# Minibinder design against a Sphingomonadales general stress protein

Target, a general stress protein from Sphingomonadales: MFMTDTEALKHKFWKALDDSPFVFLQQDSEPGTAVPMTAQLDKDANHAIWFFGRRSSALARGGAVTATFAGKGHEMFARFSGVLSEEPSRERLDQFWGKPVEAWYPQGKQDPELILLRMDLGQAEIWNSDLGFLDTARMLFGFDMLDEAKQEHTETML

Starting binder: SVTFGDLNHDPDDPNGETFTVSREEATLEKLLEMAREWYKANGMDADEEDVETLVIMIIMLLSQ

In silico complex, binder last:
């Protein structure tokens, strides 16, 4: 099956996120307050992203969220929405649990602050561009530099 | 404006540092310095690309 331009961009997005799973996550009810988070991914579950968090945090209340992402080399960027809720599956928690996460929870999997959050994904704006850092920053801040470089962009449901 | 805290922590965490920037006051120089300070505060080594990547993500929040 031949992939469309949109499907090709979505594939590149998931690869870039897997390579560098660092996002800013904002609760839409609290615009202007964001949390830098490490995403947990399952290649067989393209409808969701997971995050380990603290039960006392505002994020643990769930709701509509917006994430921003920039991949290595500044070629792939995305701003995407979803709905955050507690992941009920203990199997999911066990799947993602490992050394990097253990450092944040001194009591391990029994830490009362440990919560696994699921972001069920919605709309996304995805950019694939060969712009350098300065031109990317200018583009996002309001200067139109698209004529100087090849750029691909889509808005889609994830 | 955008306010954020340490990796995996809410800005409301009383034990964490917070970083705040408004769109009106943002320059690339200021954002780069803030990103370097963020990595340092989190005990992480970061190269120039890591710092620039973080700045792009902050800009996307400011430009909403």
């Amino acid at each position: 099956m031949f992939m469309t331009d949109t499907e090709a961009l979505k594939h590149k997005f998931w690869k870039a996120l897997d390579d560098s799973p660092f996002v800013f996550l904002q609760q839409d009810s609290e615009p202007g307050t964001a949390v830098p988070m490490t995403a947990q991914l399952d290649k067989d579950a393209n409808h969701a992203i997971w995050f380990f968090g603290r039960r006392s945090s505002a994020l643990a209340r769930g709701g509509a969220v917006t994430a921003t992402f920039a991949g290595k080399g500044h070629e792939m960027f995305a701003r995407f929405s979803g709905v955050l809720s507690e992941e009920p599956s203990r199997e999911r928690l066990d799947q993602f649990w490992g050394k990097p996460v253990e450092a944040w929870y001194p009591q391990g999997k029994q830490d009362p602050e440990l919560i696994l959050l699921r972001m069920d994904l919605g709309q996304a704006e995805i950019w694939n561009s060969d712009l350098g850092f300065l031109d990317t920053a200018r583009m996002l801040f309001g200067f139109d530099m698209l004529d100087e470089a090849k750029q691909e962009h889509t808005e889609t449901m994830l | 404006s955008v306010t954020f805290g340490d990796l995996n922590h809410d800005p409301d965490d009383p034990n964490g540092e917070t970083f705040t920037v408004s769109r009106e006051e943002a320059t690339l120089e200021k954002l780069l310095e803030m990103a370097r300070e963020w990595y340092k505060a989190n005990g992480m080594d970061a190269d120039e690309e890591d710092v620039e990547t973080l700045v792009i993500m902050i800009i996307m929040l400011l430009s909403q």

All structures and binding effects described here are predicted by computation, not measured in the laboratory.

1. In the p.Thr3Ser, p.Ser63Asn candidate, predicted recognition of the target is greatly improved over the starting binder. Ser3, in the binder's first strand, keeps threonine's backbone hydrogen bonds with target Gly32 and Ala34. In the second helix, Ser63 only grazes the target, whereas Asn63 hydrogen-bonds to the backbone of target Leu140. The longer amide's reach may explain the gain, though neither replacement is tested alone. This becomes the current lead.

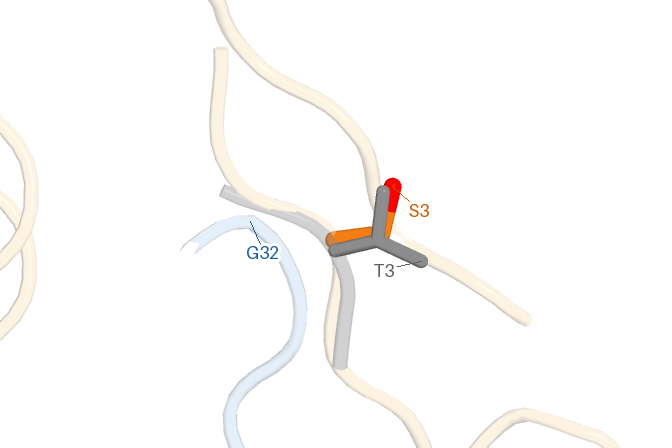
p.Thr3Ser beside target Gly32, with the old side chain gray, the new one orange and target residues blue. Each close-up shows one of several predicted models, with close polar atoms joined by dashes; some don't hold up in repeat predictions, and the text doesn't count them.

2. The candidate with p.Val2Thr, p.Leu32Glu, p.Met60Asp and p.Leu62Met is predicted to bind much worse, and cannot be placed reliably on the target. In the current lead, binder Met60 lies against target Thr68, Phe77 and Trp127, and Leu32 against target Phe133. Carboxylates probably suit these largely aromatic surfaces poorly. The lead is unchanged.

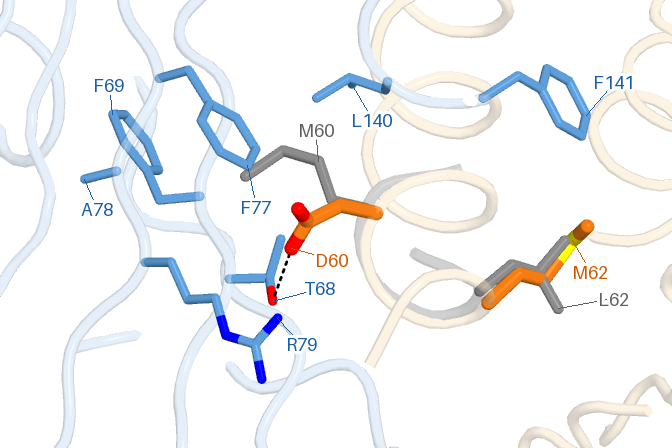
p.Met60Asp and p.Leu62Met with target Thr68, Phe77, Leu140 and Phe141.

3. For predicted binding, combining p.Glu49Asp, p.Glu52Tyr, p.Leu54Val and p.Ile59Leu is very harmful. Along the binder's second helix, Tyr52 loses target His74, Val54 loses target Phe22, and Leu59 keeps target Phe141 but gives up Ala137 and Leu140. The binder shifts, and its Ser3 backbone bonds break. Even conservative hydrophobic swaps may upset this fit, and none of the replacements is kept.

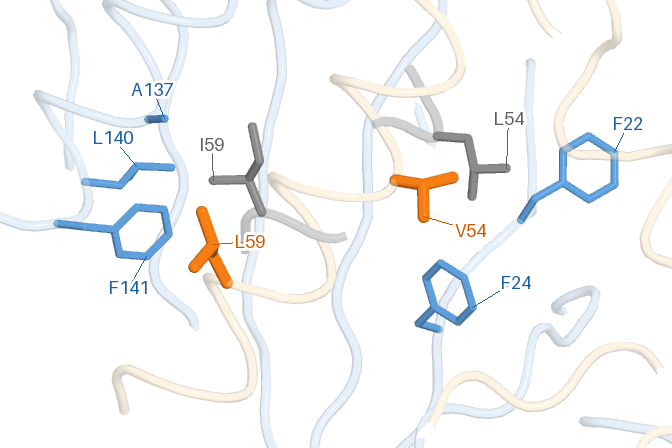
p.Ile59Leu and p.Leu54Val with target Phe22, Phe24, Ala137, Leu140 and Phe141.

4. Introducing p.Met57Asp and p.Ile59Phe sharply decreases predicted affinity, leaving no dependable model of the complex. Binder Met57 normally covers target Phe22, Phe24 and Thr68 to Ala70, where aspartate would probably bury a charge. Phenylalanine may also be too bulky for the place of Ile59 against the target's Ala137 helix. Both are dropped.

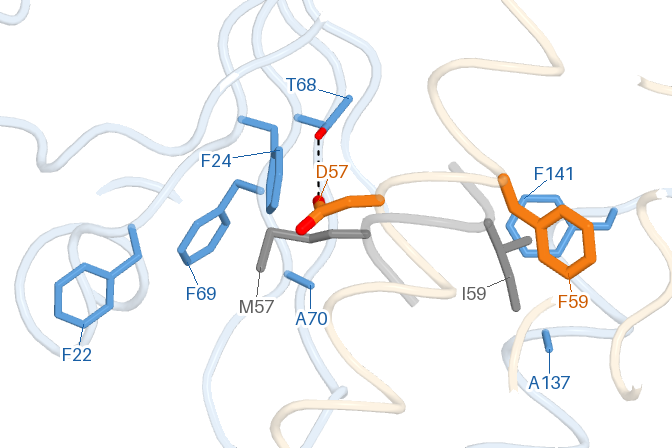
p.Met57Asp and p.Ile59Phe with target Phe22, Phe24, Phe69, Ala137 and Phe141.

5. The p.Leu54Ala, p.Ile59Val, p.Met60Phe mutant should bind far less avidly than the current lead, and its position on the target is uncertain. Alanine and valine shorten side chains that reach target Phe22 and Phe24, and Leu140 and Phe141, respectively. A rigid ring replaces the flexible methionine beside target Phe77. Hydrophobicity without the matching shape seems insufficient, so the lead stands.

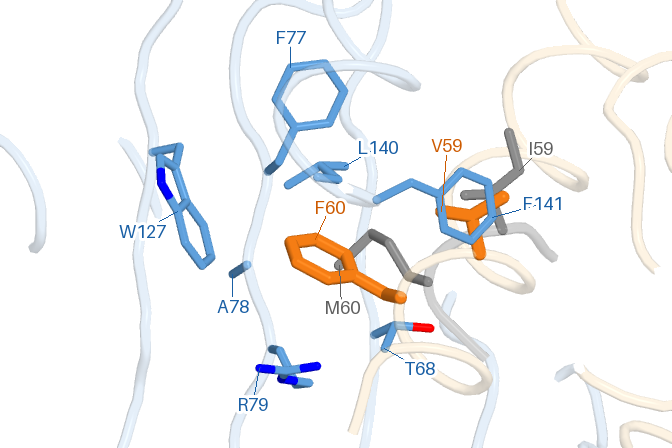
p.Met60Phe and p.Ile59Val with target Phe77, Trp127, Leu140 and Phe141.

6. With p.Asn8Gly, p.Leu32Arg and p.Glu49Asp, the binder is predicted to outperform the current lead. Gly8, in a loop, keeps the backbone bond with target Pro36 but loses the bond to Thr38. Arg32 still rests against target Phe133. Asp49 retains the hydrogen bond to the backbone of target Gly73 and adds one to His74. That bond may help, although Asp49 also appears in the much weaker candidate 3. All three replacements carry forward.

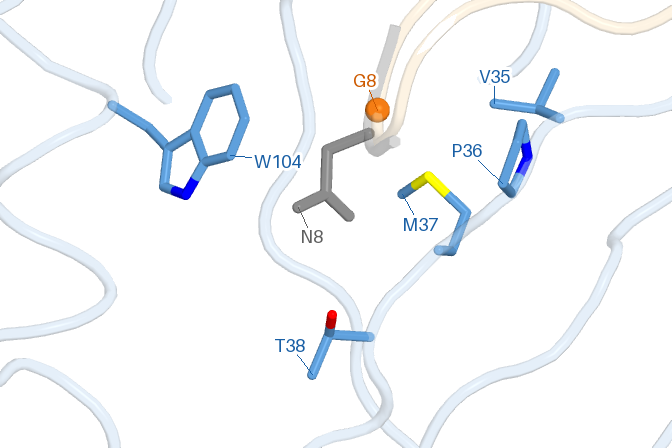
p.Asn8Gly with target Val35, Pro36, Met37, Thr38 and Trp104.

7. In the p.Leu7Ile, p.Leu28Glu, p.Arg32Lys, p.Met57Phe candidate, predicted recognition is far poorer than in the current lead, and no trustworthy binding mode emerges. Glu28 brings charge to where leucine meets target Ala137. Ile7 and Phe57 reshape side chains fitted against target Phe22 and Phe24, respectively. Any of these could be responsible, and the set is discarded.

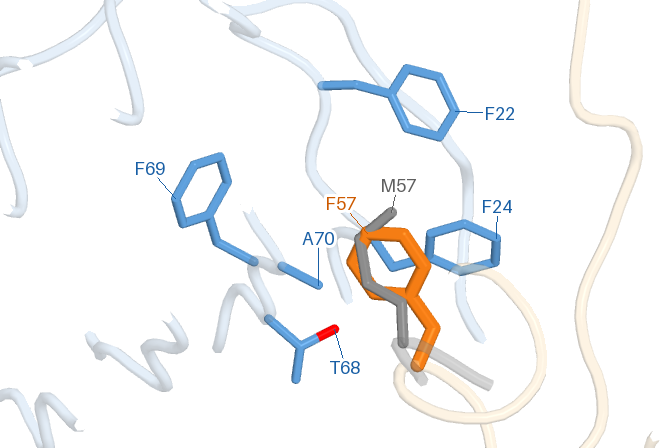
p.Met57Phe with target Phe22, Phe24, Thr68, Phe69 and Ala70.

8. The candidate with p.Val2Ile, p.Asp6Ala, p.His9Arg and p.Ile56Leu is predicted to bind better. Ile2 lies along target Gly32, Thr33 and Ala34, where valine makes only glancing contact. Leu56 gives up target Ala70, keeps Phe133, Thr136 and Leu140, and adds His74, Phe77 and Ala137. Ala6 remains peripheral, and Arg9 sits near the like charge of target Arg54. Fuller hydrophobic contact plausibly outweighs that repulsion. This is the new current lead.

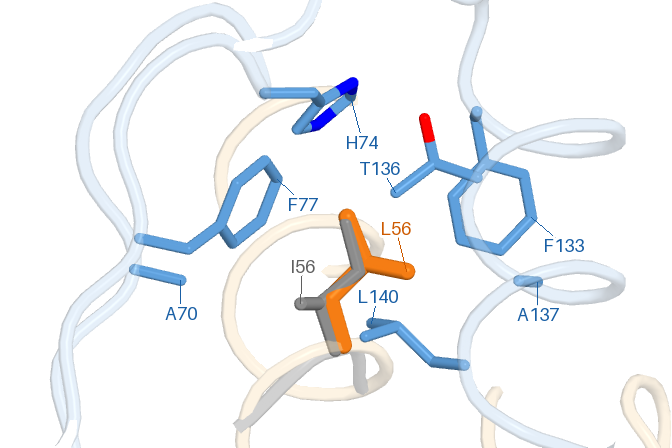
p.Ile56Leu with target Ala70, His74, Phe77, Phe133, Thr136, Ala137 and Leu140.

9. For predicted binding, p.Phe4Tyr with p.Leu61Trp is strongly detrimental. Tyr4 keeps target Phe24 but loses Ala34. Trp61 hydrogen-bonds to target Gln26, yet leaves Phe24 and Thr68 for Gly32 and Thr33, which binder Ile2 no longer contacts. The large indole seems to displace the binder's own strand contacts. Neither replacement is kept.

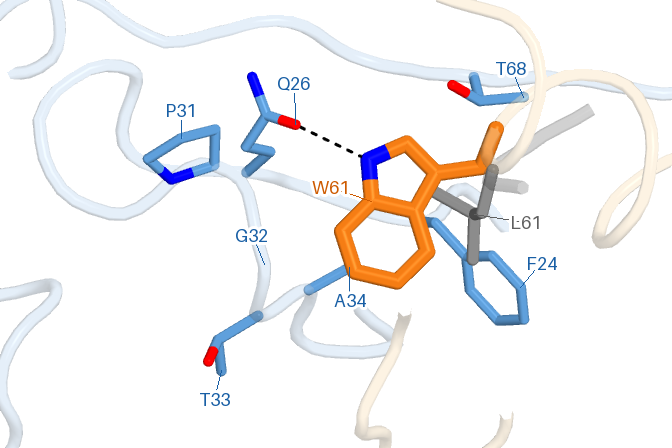
p.Leu61Trp with target Phe24, Gln26, Gly32, Thr33, Ala34 and Thr68.

10. Introducing p.Ser1Leu, p.Arg32Tyr, p.Val55Thr and p.Ile59Asn greatly lowers predicted affinity. Leu1 only brushes the target. Tyr32 and Thr55 lose steady contact with target Phe133, and Asn59 with Ala137, Leu140 and Phe141. Binder Arg23 and Asn63 also lose their bonds to this target helix. More polar side chains at 55 and 59 probably cannot hold its greasy face, and the lead stays.

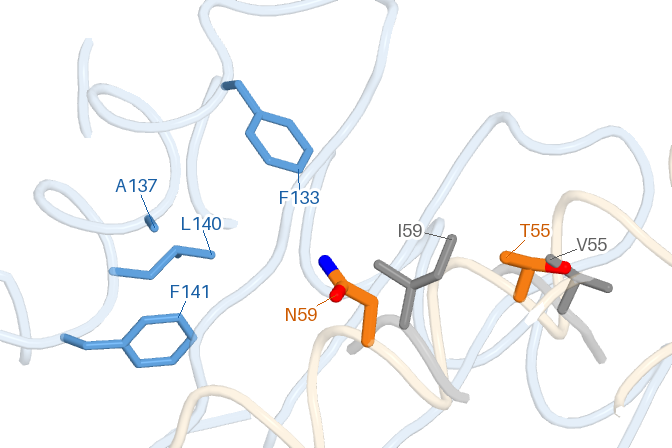
p.Ile59Asn and p.Val55Thr with target Phe133, Ala137, Leu140 and Phe141.

11. The p.Ser3Pro, p.Arg23Glu, p.Leu61Lys mutant should bind much less avidly than the current lead, and has no reliable docked position. Proline lacks the backbone NH used in strand pairing, and glutamate cannot donate arginine's hydrogen bond to the backbone of target Phe141. Lysine brings charge to the leucine site beside target Phe24. Each is a plausible cause, and all are dropped.

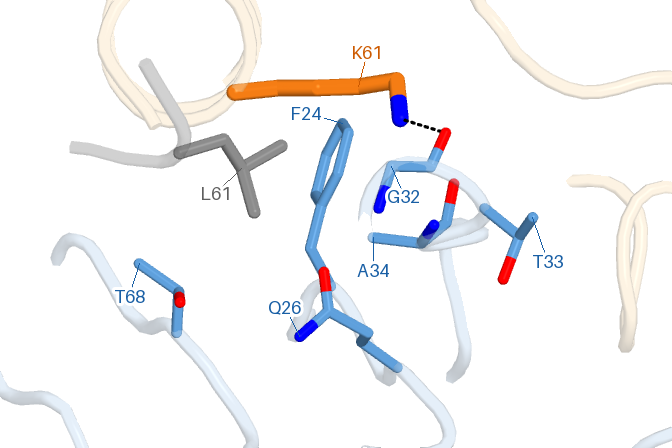
p.Leu61Lys with target Phe24, Gln26, Ala34 and Thr68.

12. With p.Gly5Leu and p.Leu28Asp, the binder is predicted to underperform the current lead by a wide margin. Leu5 gains contact with target Thr33 and a backbone bond with Ala34, but binder Ile2 loses both residues. Asp28, in the first helix, gives up target Ala137 and only skims Phe133. The new loop contacts apparently fail to repay these losses, so the lead remains.

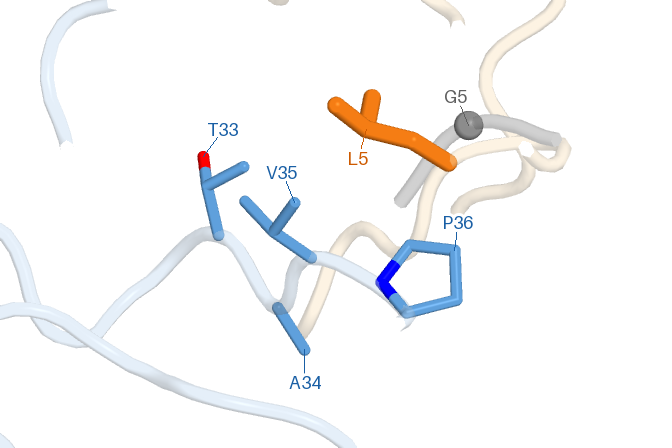
p.Gly5Leu with target Thr33, Ala34, Val35 and Pro36.

13. In the p.Ile2Gln, p.Leu56Thr, p.Gln64Thr candidate, predicted recognition is much poorer than in the current lead, with the binder's placement unresolved. Small, polar threonine probably cannot fill the space Leu56 occupies between target Phe77, Phe133 and Leu140. The other replacements remove the hydrophobic Ile2 and the glutamine that hydrogen-bonds to target Gln26. None carries forward.

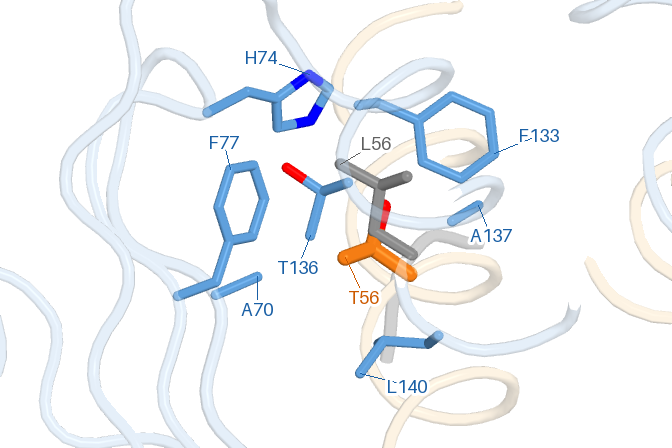
p.Leu56Thr with target His74, Phe77, Phe133, Thr136 and Leu140.

14. The candidate with p.Ser3Asn, p.Leu28Ala, p.Arg32Phe and p.Ile59Tyr is predicted to bind far worse, and yields no convincing complex. Three replacements alter side chains facing one target helix. Alanine may fall short of its Ala137, while the new rings may crowd its Phe133 and Phe141. The lead is retained.

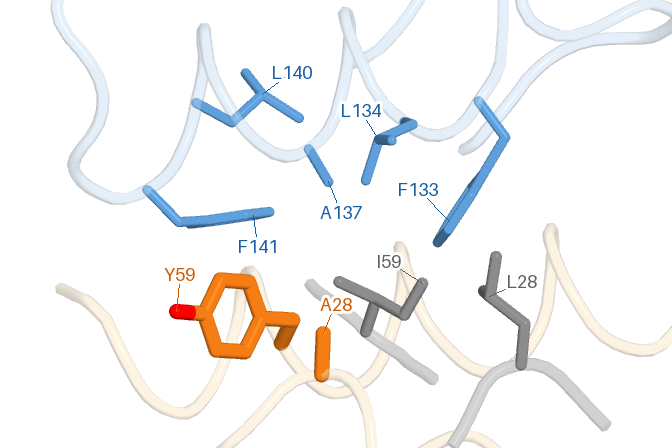
p.Ile59Tyr and p.Leu28Ala with target Phe133, Ala137, Leu140 and Phe141.

15. For predicted binding, p.Phe4Asp with p.Ile59Phe is highly damaging. Asp4 abandons target Phe24 and Ala34, and its backbone bonds to target Ser20 instead. Phe59 keeps target Ala137 and Phe141 but loses Leu140. The binder shifts and its Ile2 loses its contacts, suggesting that Phe4 may help anchor the strand. Both replacements are discarded.

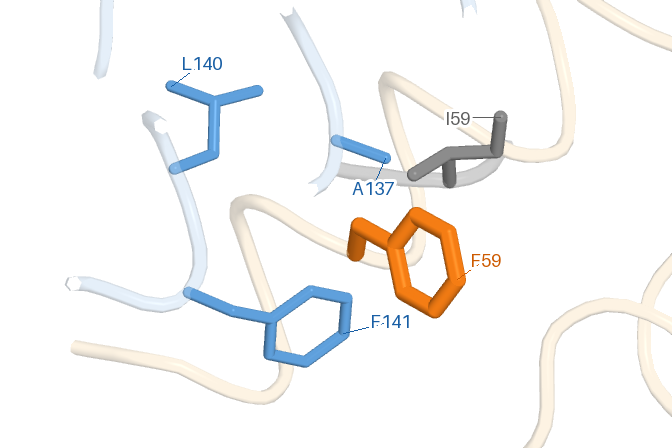
p.Ile59Phe with target Ala137, Leu140 and Phe141.

16. Introducing p.Ile2Gln and p.Asp10Ser greatly decreases predicted affinity, and the bound arrangement becomes uncertain. Polar glutamine replaces the isoleucine lying along target Gly32 to Ala34. Serine may be too short to reproduce Asp10's hydrogen bond to the backbone of target Ala58. Their effects cannot be separated, and the lead holds.

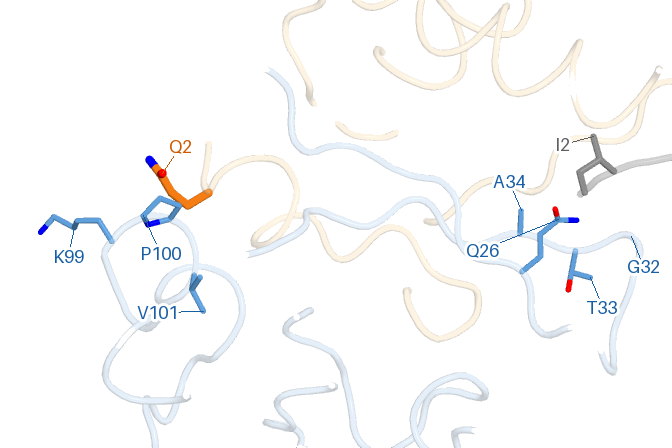
p.Ile2Gln, with the candidate laid onto the earlier design's pose, near target Gln26, Gly32, Thr33 and Ala34.

17. The p.Trp38Met, p.Leu56Tyr, p.Met57Val, p.Gln64Glu mutant should bind far less avidly than the current lead, and cannot be positioned with confidence. Tyrosine may overfill the Leu56 site, valine may not span target Phe24, Phe69 and Ala70, and Met38 removes the ring resting on target Pro36. These replacements are not kept.

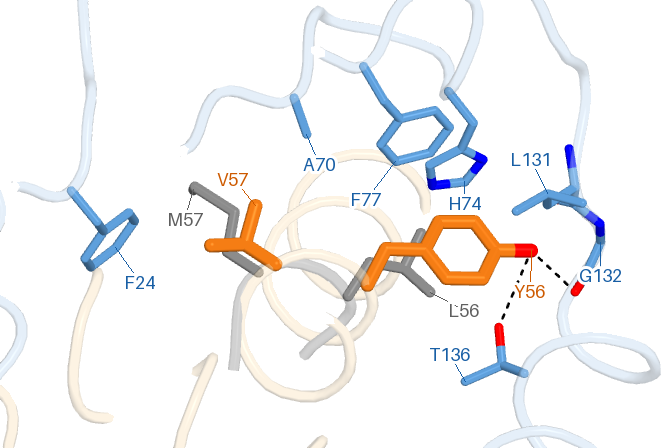
p.Leu56Tyr and p.Met57Val with target Phe24, Ala70, His74, Phe77 and Thr136.

The best design is candidate 8, which includes the replacements from candidates 1 and 6. It is predicted to bind far better than the starting binder, with a confidently modelled interface.

Final binder: SISFGALGRDPDDPNGETFTVSREEATLEKLREMAREWYKANGMDADEDDVETLVLMIIMLLNQ

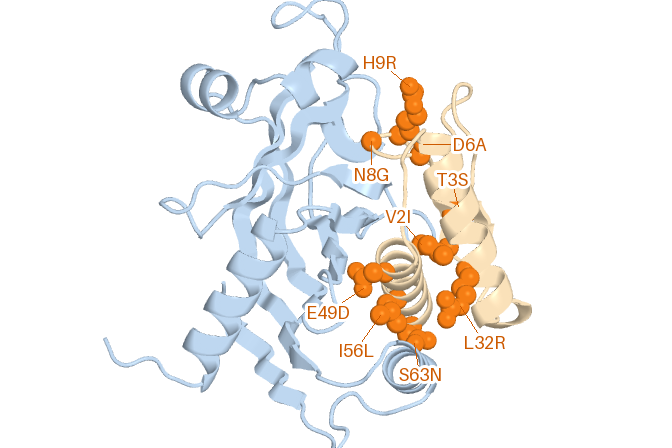
The final complex, with the target pale blue, the binder pale orange and side chains that differ from the start as orange spheres.

The predictions favor a binder whose second helix presents closely fitted aliphatic side chains to two hydrophobic surfaces. Binder Leu54, Met57, Met60 and Leu61 cover the target strands bearing Phe24, Thr68 and Phe77. Val55, Leu56 and Ile59, supported by Leu28, Leu31 and Arg32 from the first helix, hold the target helix running from Phe133 to Phe141. At the binder's N-terminus, the models favor hydrophobic Ile2, Phe4 and Leu7, with Ser3 and Gly8 pairing backbone to backbone with target Gly32, Ala34 and Pro36.

Polar side chains are favored where they have partners: binder Asp10 with target Ala58, Asp49 and Thr53 with His74, Asn63 with Leu140, Arg23 with Phe141, and Gln64 with Gln26. The predictions argue against charge at binder positions 4, 28, 57, 60 and 61, aromatic rings at 56, 57 and 59 to 61, and proline in the pairing strand. Every candidate that replaces Ile59 fares much worse. Because replacements always come in groups, these preferences for individual positions remain inferences.